Target, an archaeal PIN domain-containing protein: MEEILYDTNILIDLLKQNTENIKGYTTALNIVEYPKILKIKQLNIIYPTPRDYKTAITISKNLYKKGKPVPAIDIITAAIAINRKLTLLTKNIHFKYIKEVEEKLQLKLIKHSFSIKPS

Starting nanobody: QVQLVESGGGLVQAGGSLRLSCAASGYISPLFNMGWYRQAPGKERELVAGISSIDLKTYYADSVKGRFTISRDNAKNTVYLQMNSLKPEDTAVYYCAAISIITEEPDYWGQGTQVTVSS

In silico complex, binder last:
């Protein structure tokens, strides 16, 4: 639960609220995409490894078999999450397609609606 | 460890207003949405209003839409429920909760505050 990989769109929203006390992980790729993420000093930055790219290639092959190609940066992000057993928190629906071909991805996709399980 | 403390309940005539406050005594991760539940005698606890910690989007039960407003003050670590146009059927114990974004389950509850609406 506390082992979260934050995607860029989540971090943008948190920064809009001046929420800089956030623990967990992000990737160097997300920081390239939105450098203001560096304001969040407590985040651990993951750099992709050759194993991450190997995992990403496998995922990409399976996505092509399903006719659902996804941008490479999203596939690499998912590979990082899988290889480190992190829960990926994101608004980006492309990760739903990745989850369909790689069930090991621990994904929390944030939507419009506020969703709560019954007590 | 987080403690949630509600205040602002009381007795009010129908058509009146009350403002509930929920103060958190410790760190609440942005991985928790905040919500107000209520429980009338003999009924199950129900979600009345919620607010996302990530993007501040809100949820309202149909029975309170247009009458209740949830808001959050991050500087004070406090969540509010403004209740206008109160009806006798709003009579209940109101509980503040911190709801895990990951599990969608309430992990932390306040003690509750009684709201009684007389006709």
């Amino acid at each position: 639960m506390e082992e979260i990989l934050y995607d860029t769109n989540i971090l943008i929203d948190l920064l809009k609220q001046n929420t800089e006390n956030i623990k967990g992980y992000t990737t160097a790729l997300n920081i390239v995409e939105y450098p203001k993420i560096l304001k969040i000093k407590q985040l651990n930055i993951i750099y992709p490894t050759p194993r991450d790219y190997k995992t990403a290639i496998t995922i990409s092959k399976n996505l092509y078999k399903k006719g659902k190609p996804v941008p490479a940066i999203d596939i690499i992000t998912a590979a990082i999450a899988i290889n480190r057993k992190l829960t990926l928190l994101t608004k980006n629906i492309h990760f739903k397609y990745i989850k369909e071909v790689e069930e090991k991805l621990q994904l929390k996709l944030i939507k419009h609606s506020f969703s709560i399980k019954p007590s | 460890q987080v403690q949630l403390v509600e205040s602002g309940g009381g007795l009010v005539q129908a058509g009146g207003s009350l403002r509930l406050s929920c103060a958190a005594s410790g760190y609440i991760s942005p991985l928790f949405n905040m919500g107000w539940y209520r429980q009338a005698p003999g009924k199950e606890r129900e979600l009345v209003a919620g607010i996302s910690s990530i993007d501040l989007k809100t949820y309202y039960a149909d029975s309170v839409k247009g009458r209740f407003t949830i808001s959050r003050d991050n500087a004070k670590n406090t969540v509010y429920l403004q209740m206008n146009s109160l009806k006798p059927e709003d009579t209940a114990v109101y509980y503040c909760a911190a709801i895990s974004i990951i599990t969608e389950e309430p992990d932390y509850w306040g003690q509750g505050t009684q709201v009684t609406v007389s006709s």

The site combines hydrophobic target residues (I4, Y6, I10, L14, L89) with a C-terminal stretch carrying K108, I110, H112, F114 and I116. Numbering is sequential along each chain, and residues are the binder's unless assigned to the target. All structures and binding outcomes here are computed predictions, with none measured experimentally.

The P30S+G50A+L56I+I101L design looks like a large step backward in predicted binding. In the starting nanobody, P30 rests against target T19 and I22, L56 against target Q17, and I101 against target K108. The mutant cannot be placed reliably, so the responsible change is unclear.

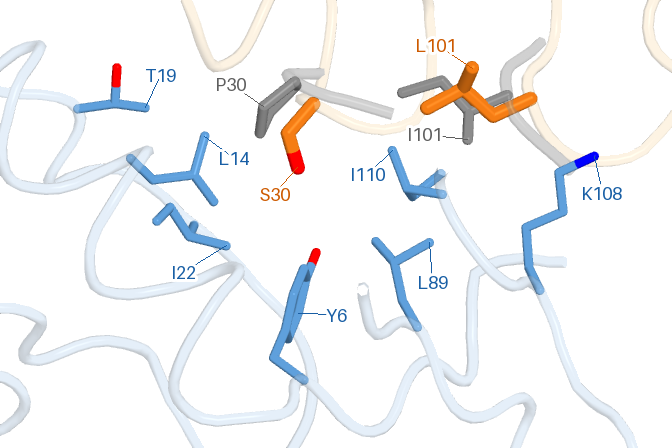
P30S and I101L overlaid on the earlier pose near target T19, I22 and K108, with old side chains gray, new ones orange and target residues blue. Only one of the repeated predictions is pictured each time, with dashes for its possible hydrogen bonds; the description keeps to bonds found in a majority of the models.

As far as predicted binding goes, L31H+I54V+S100I+I102T is strongly detrimental. Beforehand, L31 and I102 both meet target I4, while I54 covers target I10 and L14. No dependable pose emerges, but smaller or more polar side chains plausibly cover these hydrophobic surfaces less well.

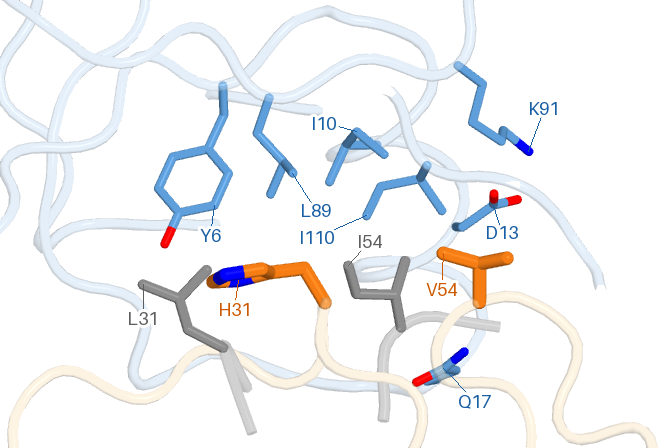
I54V and L31H near target Y6, I10 and Q17.

What Y27L+I101R does to modelled binding is weaken it sharply. Y27 had hydrogen-bonded to the backbone of target N21, which a leucine side chain cannot do. Arginine at 101 would bring positive charge beside target K108, although the mutant's position is too uncertain to confirm repulsion.

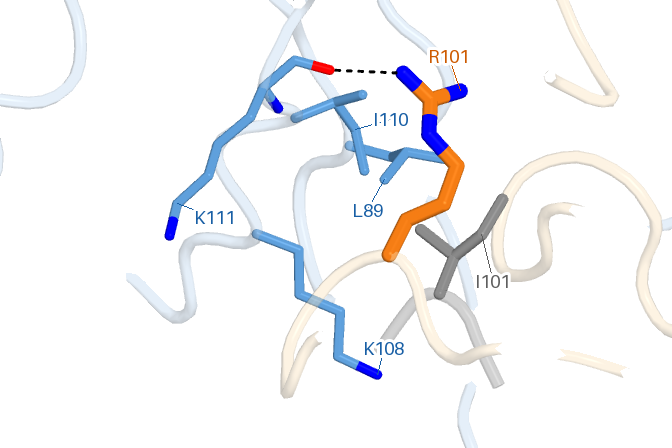
I101R near target L89, K108 and I110.

The S52Q+K57S+I102L+E105R design looks like an improvement in predicted binding and becomes the running best. Where S52 only grazed target F114, the longer Q52 hydrogen-bonds to the backbone of target K111. S57 takes over bonding to target H112, through that residue's backbone, and L102 adds target E2 to its contacts with target I4 and K108. These gains may outweigh the packing lost between position 105 and target K117, and between I54 and target L14.

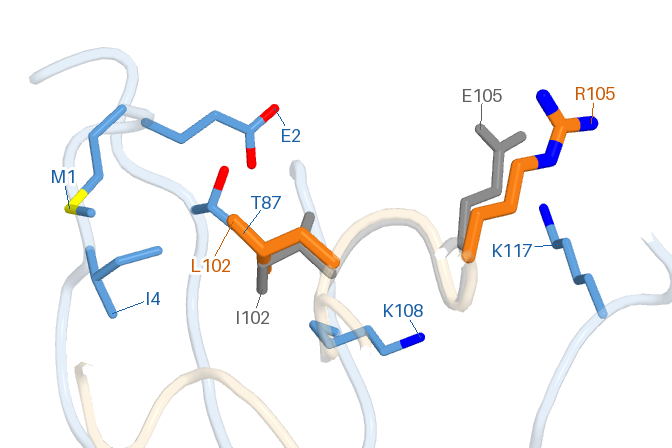
I102L and E105R near target E2, I4, K108 and K117.

For binding the target, Y27P+N33Q+I54R+L56V is predicted to be very harmful. In the running best, N33 lies against target F114, and I54 against target I10 and D13. Arginine might pair with that aspartate, but would also put charge on a partly hydrophobic patch. Without a reliable pose, this explanation is tentative.

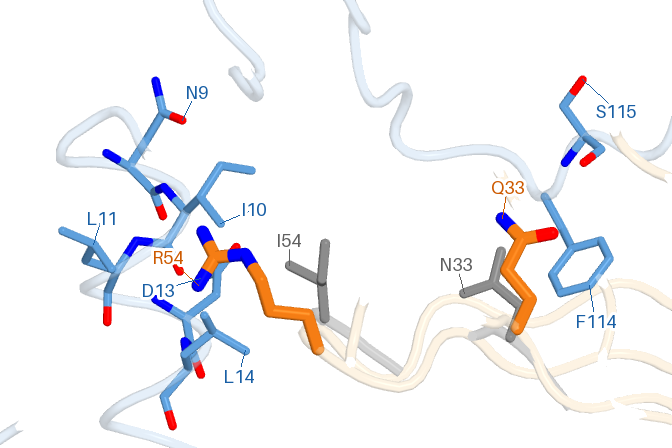
I54R and N33Q overlaid on the earlier pose near target I10, D13 and F114.

The expected effect of N33R+I51Y+S53D+E104Q is much weaker binding. E104 had formed a salt bridge with target K108, which neutral glutamine cannot preserve, and N33R puts a long, charged residue where asparagine met target F114. Either could contribute, but the complex is poorly defined.

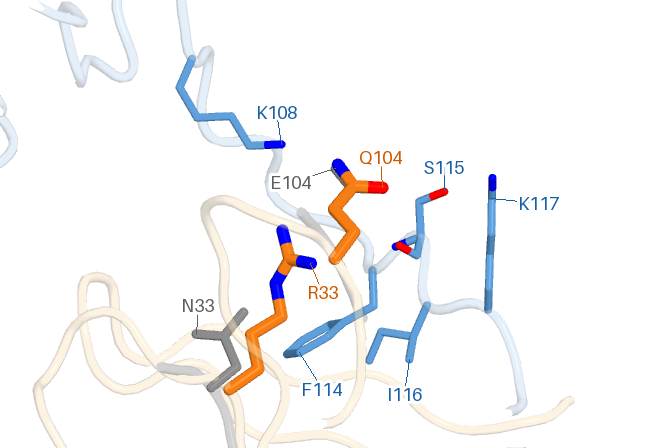
E104Q and N33R near target K108, F114 and K117.

The S53D+L56Y design looks like a major setback in the predictions. Both original residues touch target Q17, S53 only lightly. Added charge or aromatic bulk may suit this edge poorly, though no trustworthy pose distinguishes the two.

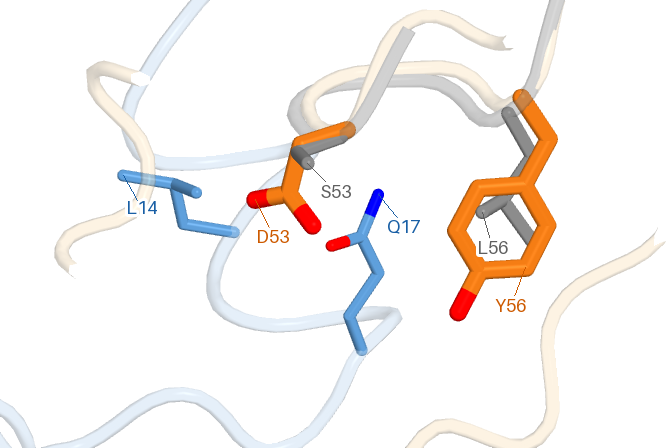
L56Y and S53D near target L14 and Q17.

In terms of computed binding, L56G+L102M is beneficial, and both mutations are carried forward. G56 gives up most of the contact with target Q17. The flexible M102 keeps target E2 and K108 while exchanging target I4 for T87, and packing against target D13 passes from I54 to D55. These trades do not clearly explain the gain.

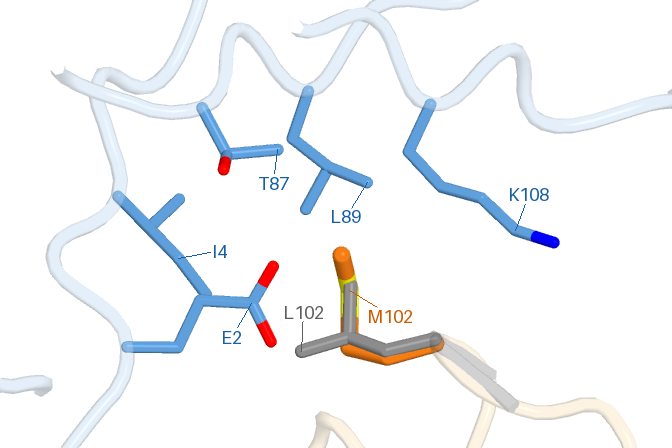
L102M near target E2, I4, T87 and K108.

What L31F+I99V does to predicted binding is weaken it greatly. L31 had contacted target I4, and I99 had spanned target F114 and I116. Both replacements are hydrophobic, yet the design finds no convincing placement, suggesting that size and shape matter at one or both positions.

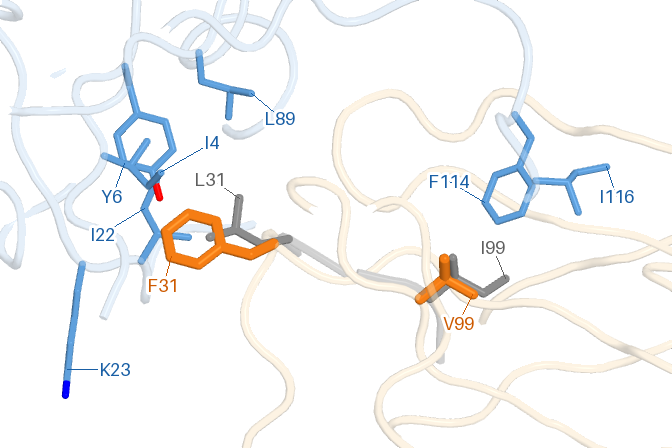
L31F and I99V near target I4, Y6, F114 and I116.

The P30V+Q52S+M102L+E104D design looks far worse in modelled binding. V30 keeps target L14 but loses target I22, and S52 forfeits the hydrogen bond to target K111. L102 recovers its earlier contacts. The shorter D104 still pairs with target K108 but no longer lies against target I116 and K117, so keeping that salt bridge is evidently not enough.

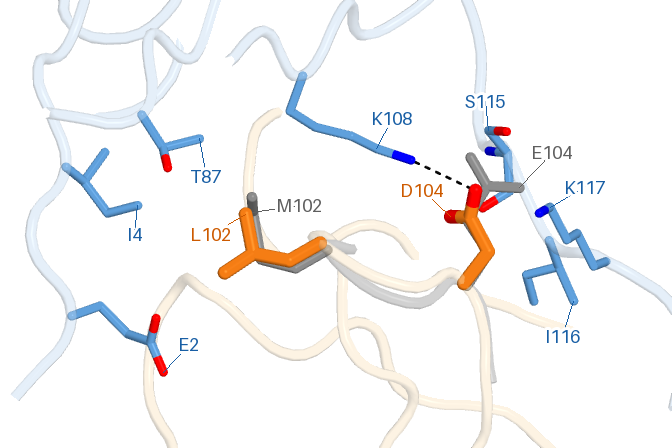
E104D and M102L near target I4, K108, I116 and K117.

As far as expected binding goes, Y27G+L31I+I54K+Y59I is highly unfavorable. Lysine replaces the nonpolar side chain touching target I10, while β-branched isoleucines replace those touching target I4 and F114. Disrupted hydrophobic packing is a reasonable inference, although the new contacts cannot be assigned.

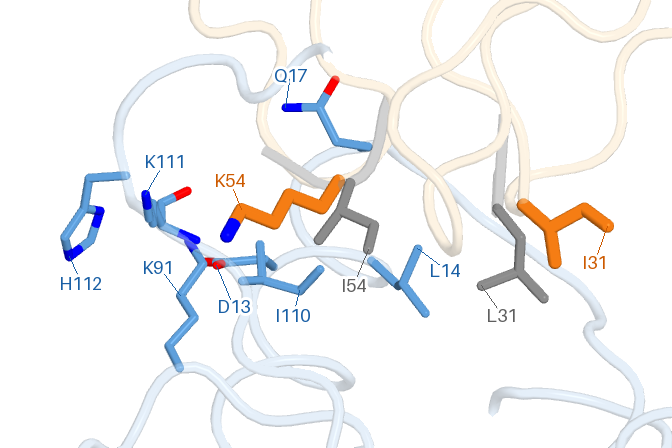
I54K and L31I overlaid on the earlier pose near target D13, L14 and K91.

The computed effect of I99D+R105P is a steep loss of binding, with no reliable pose. R105 had only brushed target K117, whereas I99 sat against target F114 and I116. Burying a carboxylate there would probably be costly, and proline may also distort CDR3.

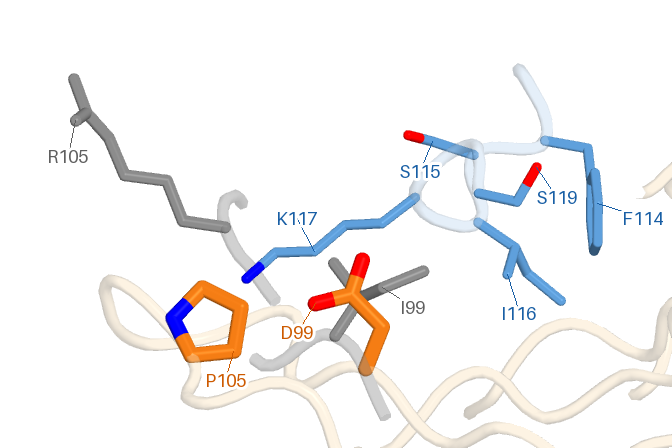
I99D and R105P near target F114, I116 and K117.

The L31R+G56S+Y59N+E104P design looks like a large predicted step backward. It introduces charge where L31 met target I4, removes the Y59 ring from target F114, and eliminates the acid paired with target K108. The mutant's placement is unresolved, and these effects cannot be separated.

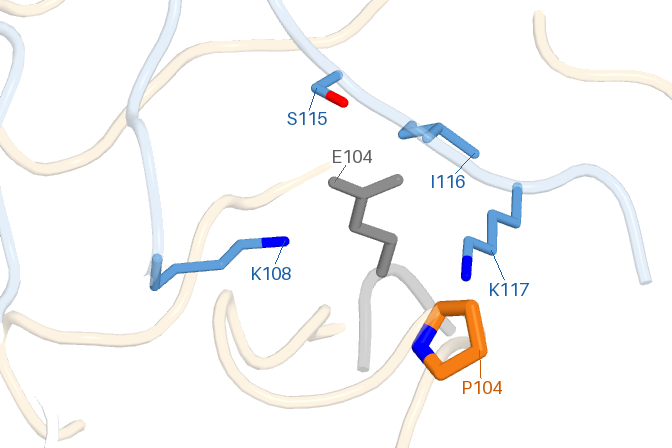
E104P overlaid on the earlier pose near target K108, I116 and K117.

For modelled binding, G50V+S53T+S57Q+I101T is strongly detrimental. V50 gains packing against target F114 and I116, but Q57 loses the bond to target H112. The smaller, polar T101 keeps its backbone bond to target K108 while losing target L89 and I110. The pose also shifts, breaking the salt bridges from D55 to target K91 and from E104 to target K108. Together, these losses may overwhelm any gain at 50.

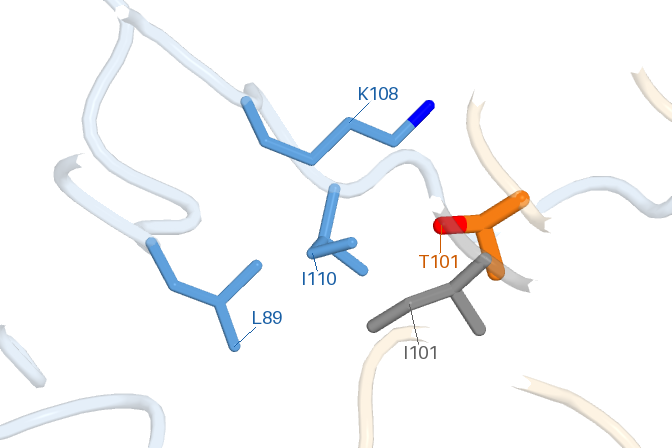
I101T near target L89, K108 and I110.

What S29Q+G50M+Q52Y+Y59N does to predicted binding is strengthen it, making this the running best. Q29 hydrogen-bonds to target T19, where serine had no lasting contact. M50 reaches target F114 and I116, covering hydrophobic surface that glycine could not. Y52 trades the bond to target K111 for packing along target H112 and S113 and a bond to the latter's backbone, while N59 still touches target F114. Elsewhere, Y37 gains a bond to the backbone of target I116, and D55 loses its salt bridge. Fuller coverage of the target's tail may explain the gain, but no mutation is tested alone.

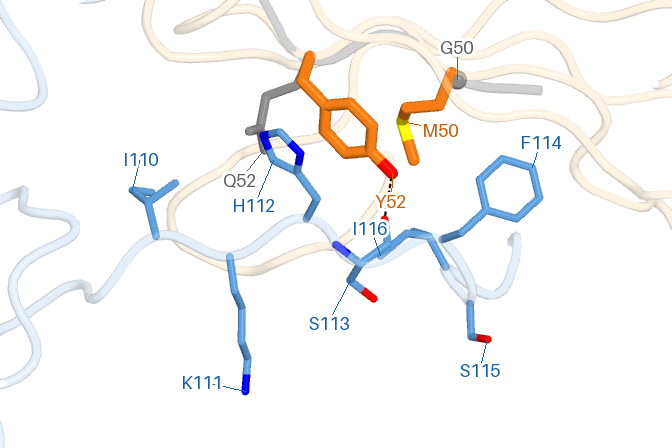
Q52Y and G50M near target H112, S113, F114 and I116.

The L31K+Y52F design looks much poorer in predicted binding and adopts a different pose. L31 had lightly touched target I4 and Y6, whereas K31 grazes target Y25. F52 leaves target H112 and S113 for target K85. Charge near a hydrophobic patch, loss of the tyrosine hydroxyl, or both could drive the rearrangement.

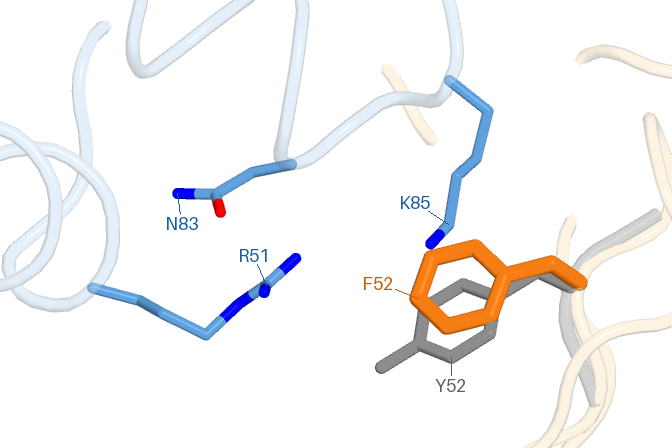
Y52F near target R51, N83 and K85, with the old binder overlaid on the new pose.

The best design overall carries S29Q+G50M+S52Y+L56G+K57S+Y59N+I102M+E105R. It is predicted to bind far better than the start, with moderate confidence in its interface.

Final sequence: QVQLVESGGGLVQAGGSLRLSCAASGYIQPLFNMGWYRQAPGKERELVAMIYSIDGSTNYADSVKGRFTISRDNAKNTVYLQMNSLKPEDTAVYYCAAISIMTERPDYWGQGTQVTVSS

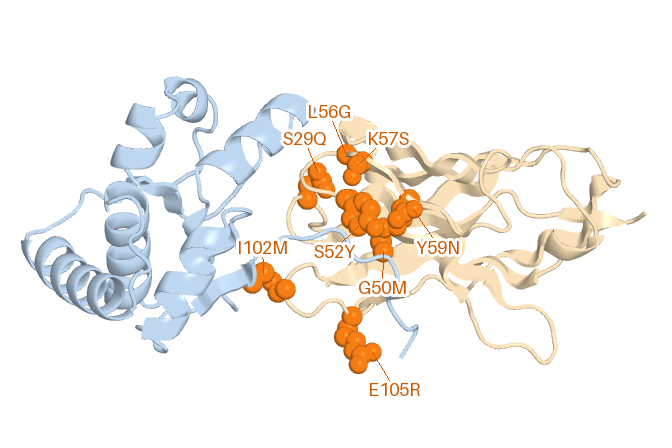
The final complex, with the target pale blue, the binder pale orange and side chains that differ from the start as orange spheres.

The predictions favor hydrophobic coverage bordered by hydrogen bonds. I54 covers target I10 and L14, I101 covers target L89 and I110, and M102 meets target I4, T87 and K108. Along the target's tail, the favored combination has nonpolar M50 and I99 against target I116, tyrosine at 52 beside target S113, a small polar S57 bonding to target H112, and framework residues around target P118. Glutamate at 104 complements target K108, while Q29 and P30 engage target T19 and L14, respectively.

The predictions disfavor designs that put charge at 31, 54, 99 or 101, or that replace E104. Even conservative changes at these positions appear only in much poorer designs, although always alongside other mutations, so each individual preference remains an inference.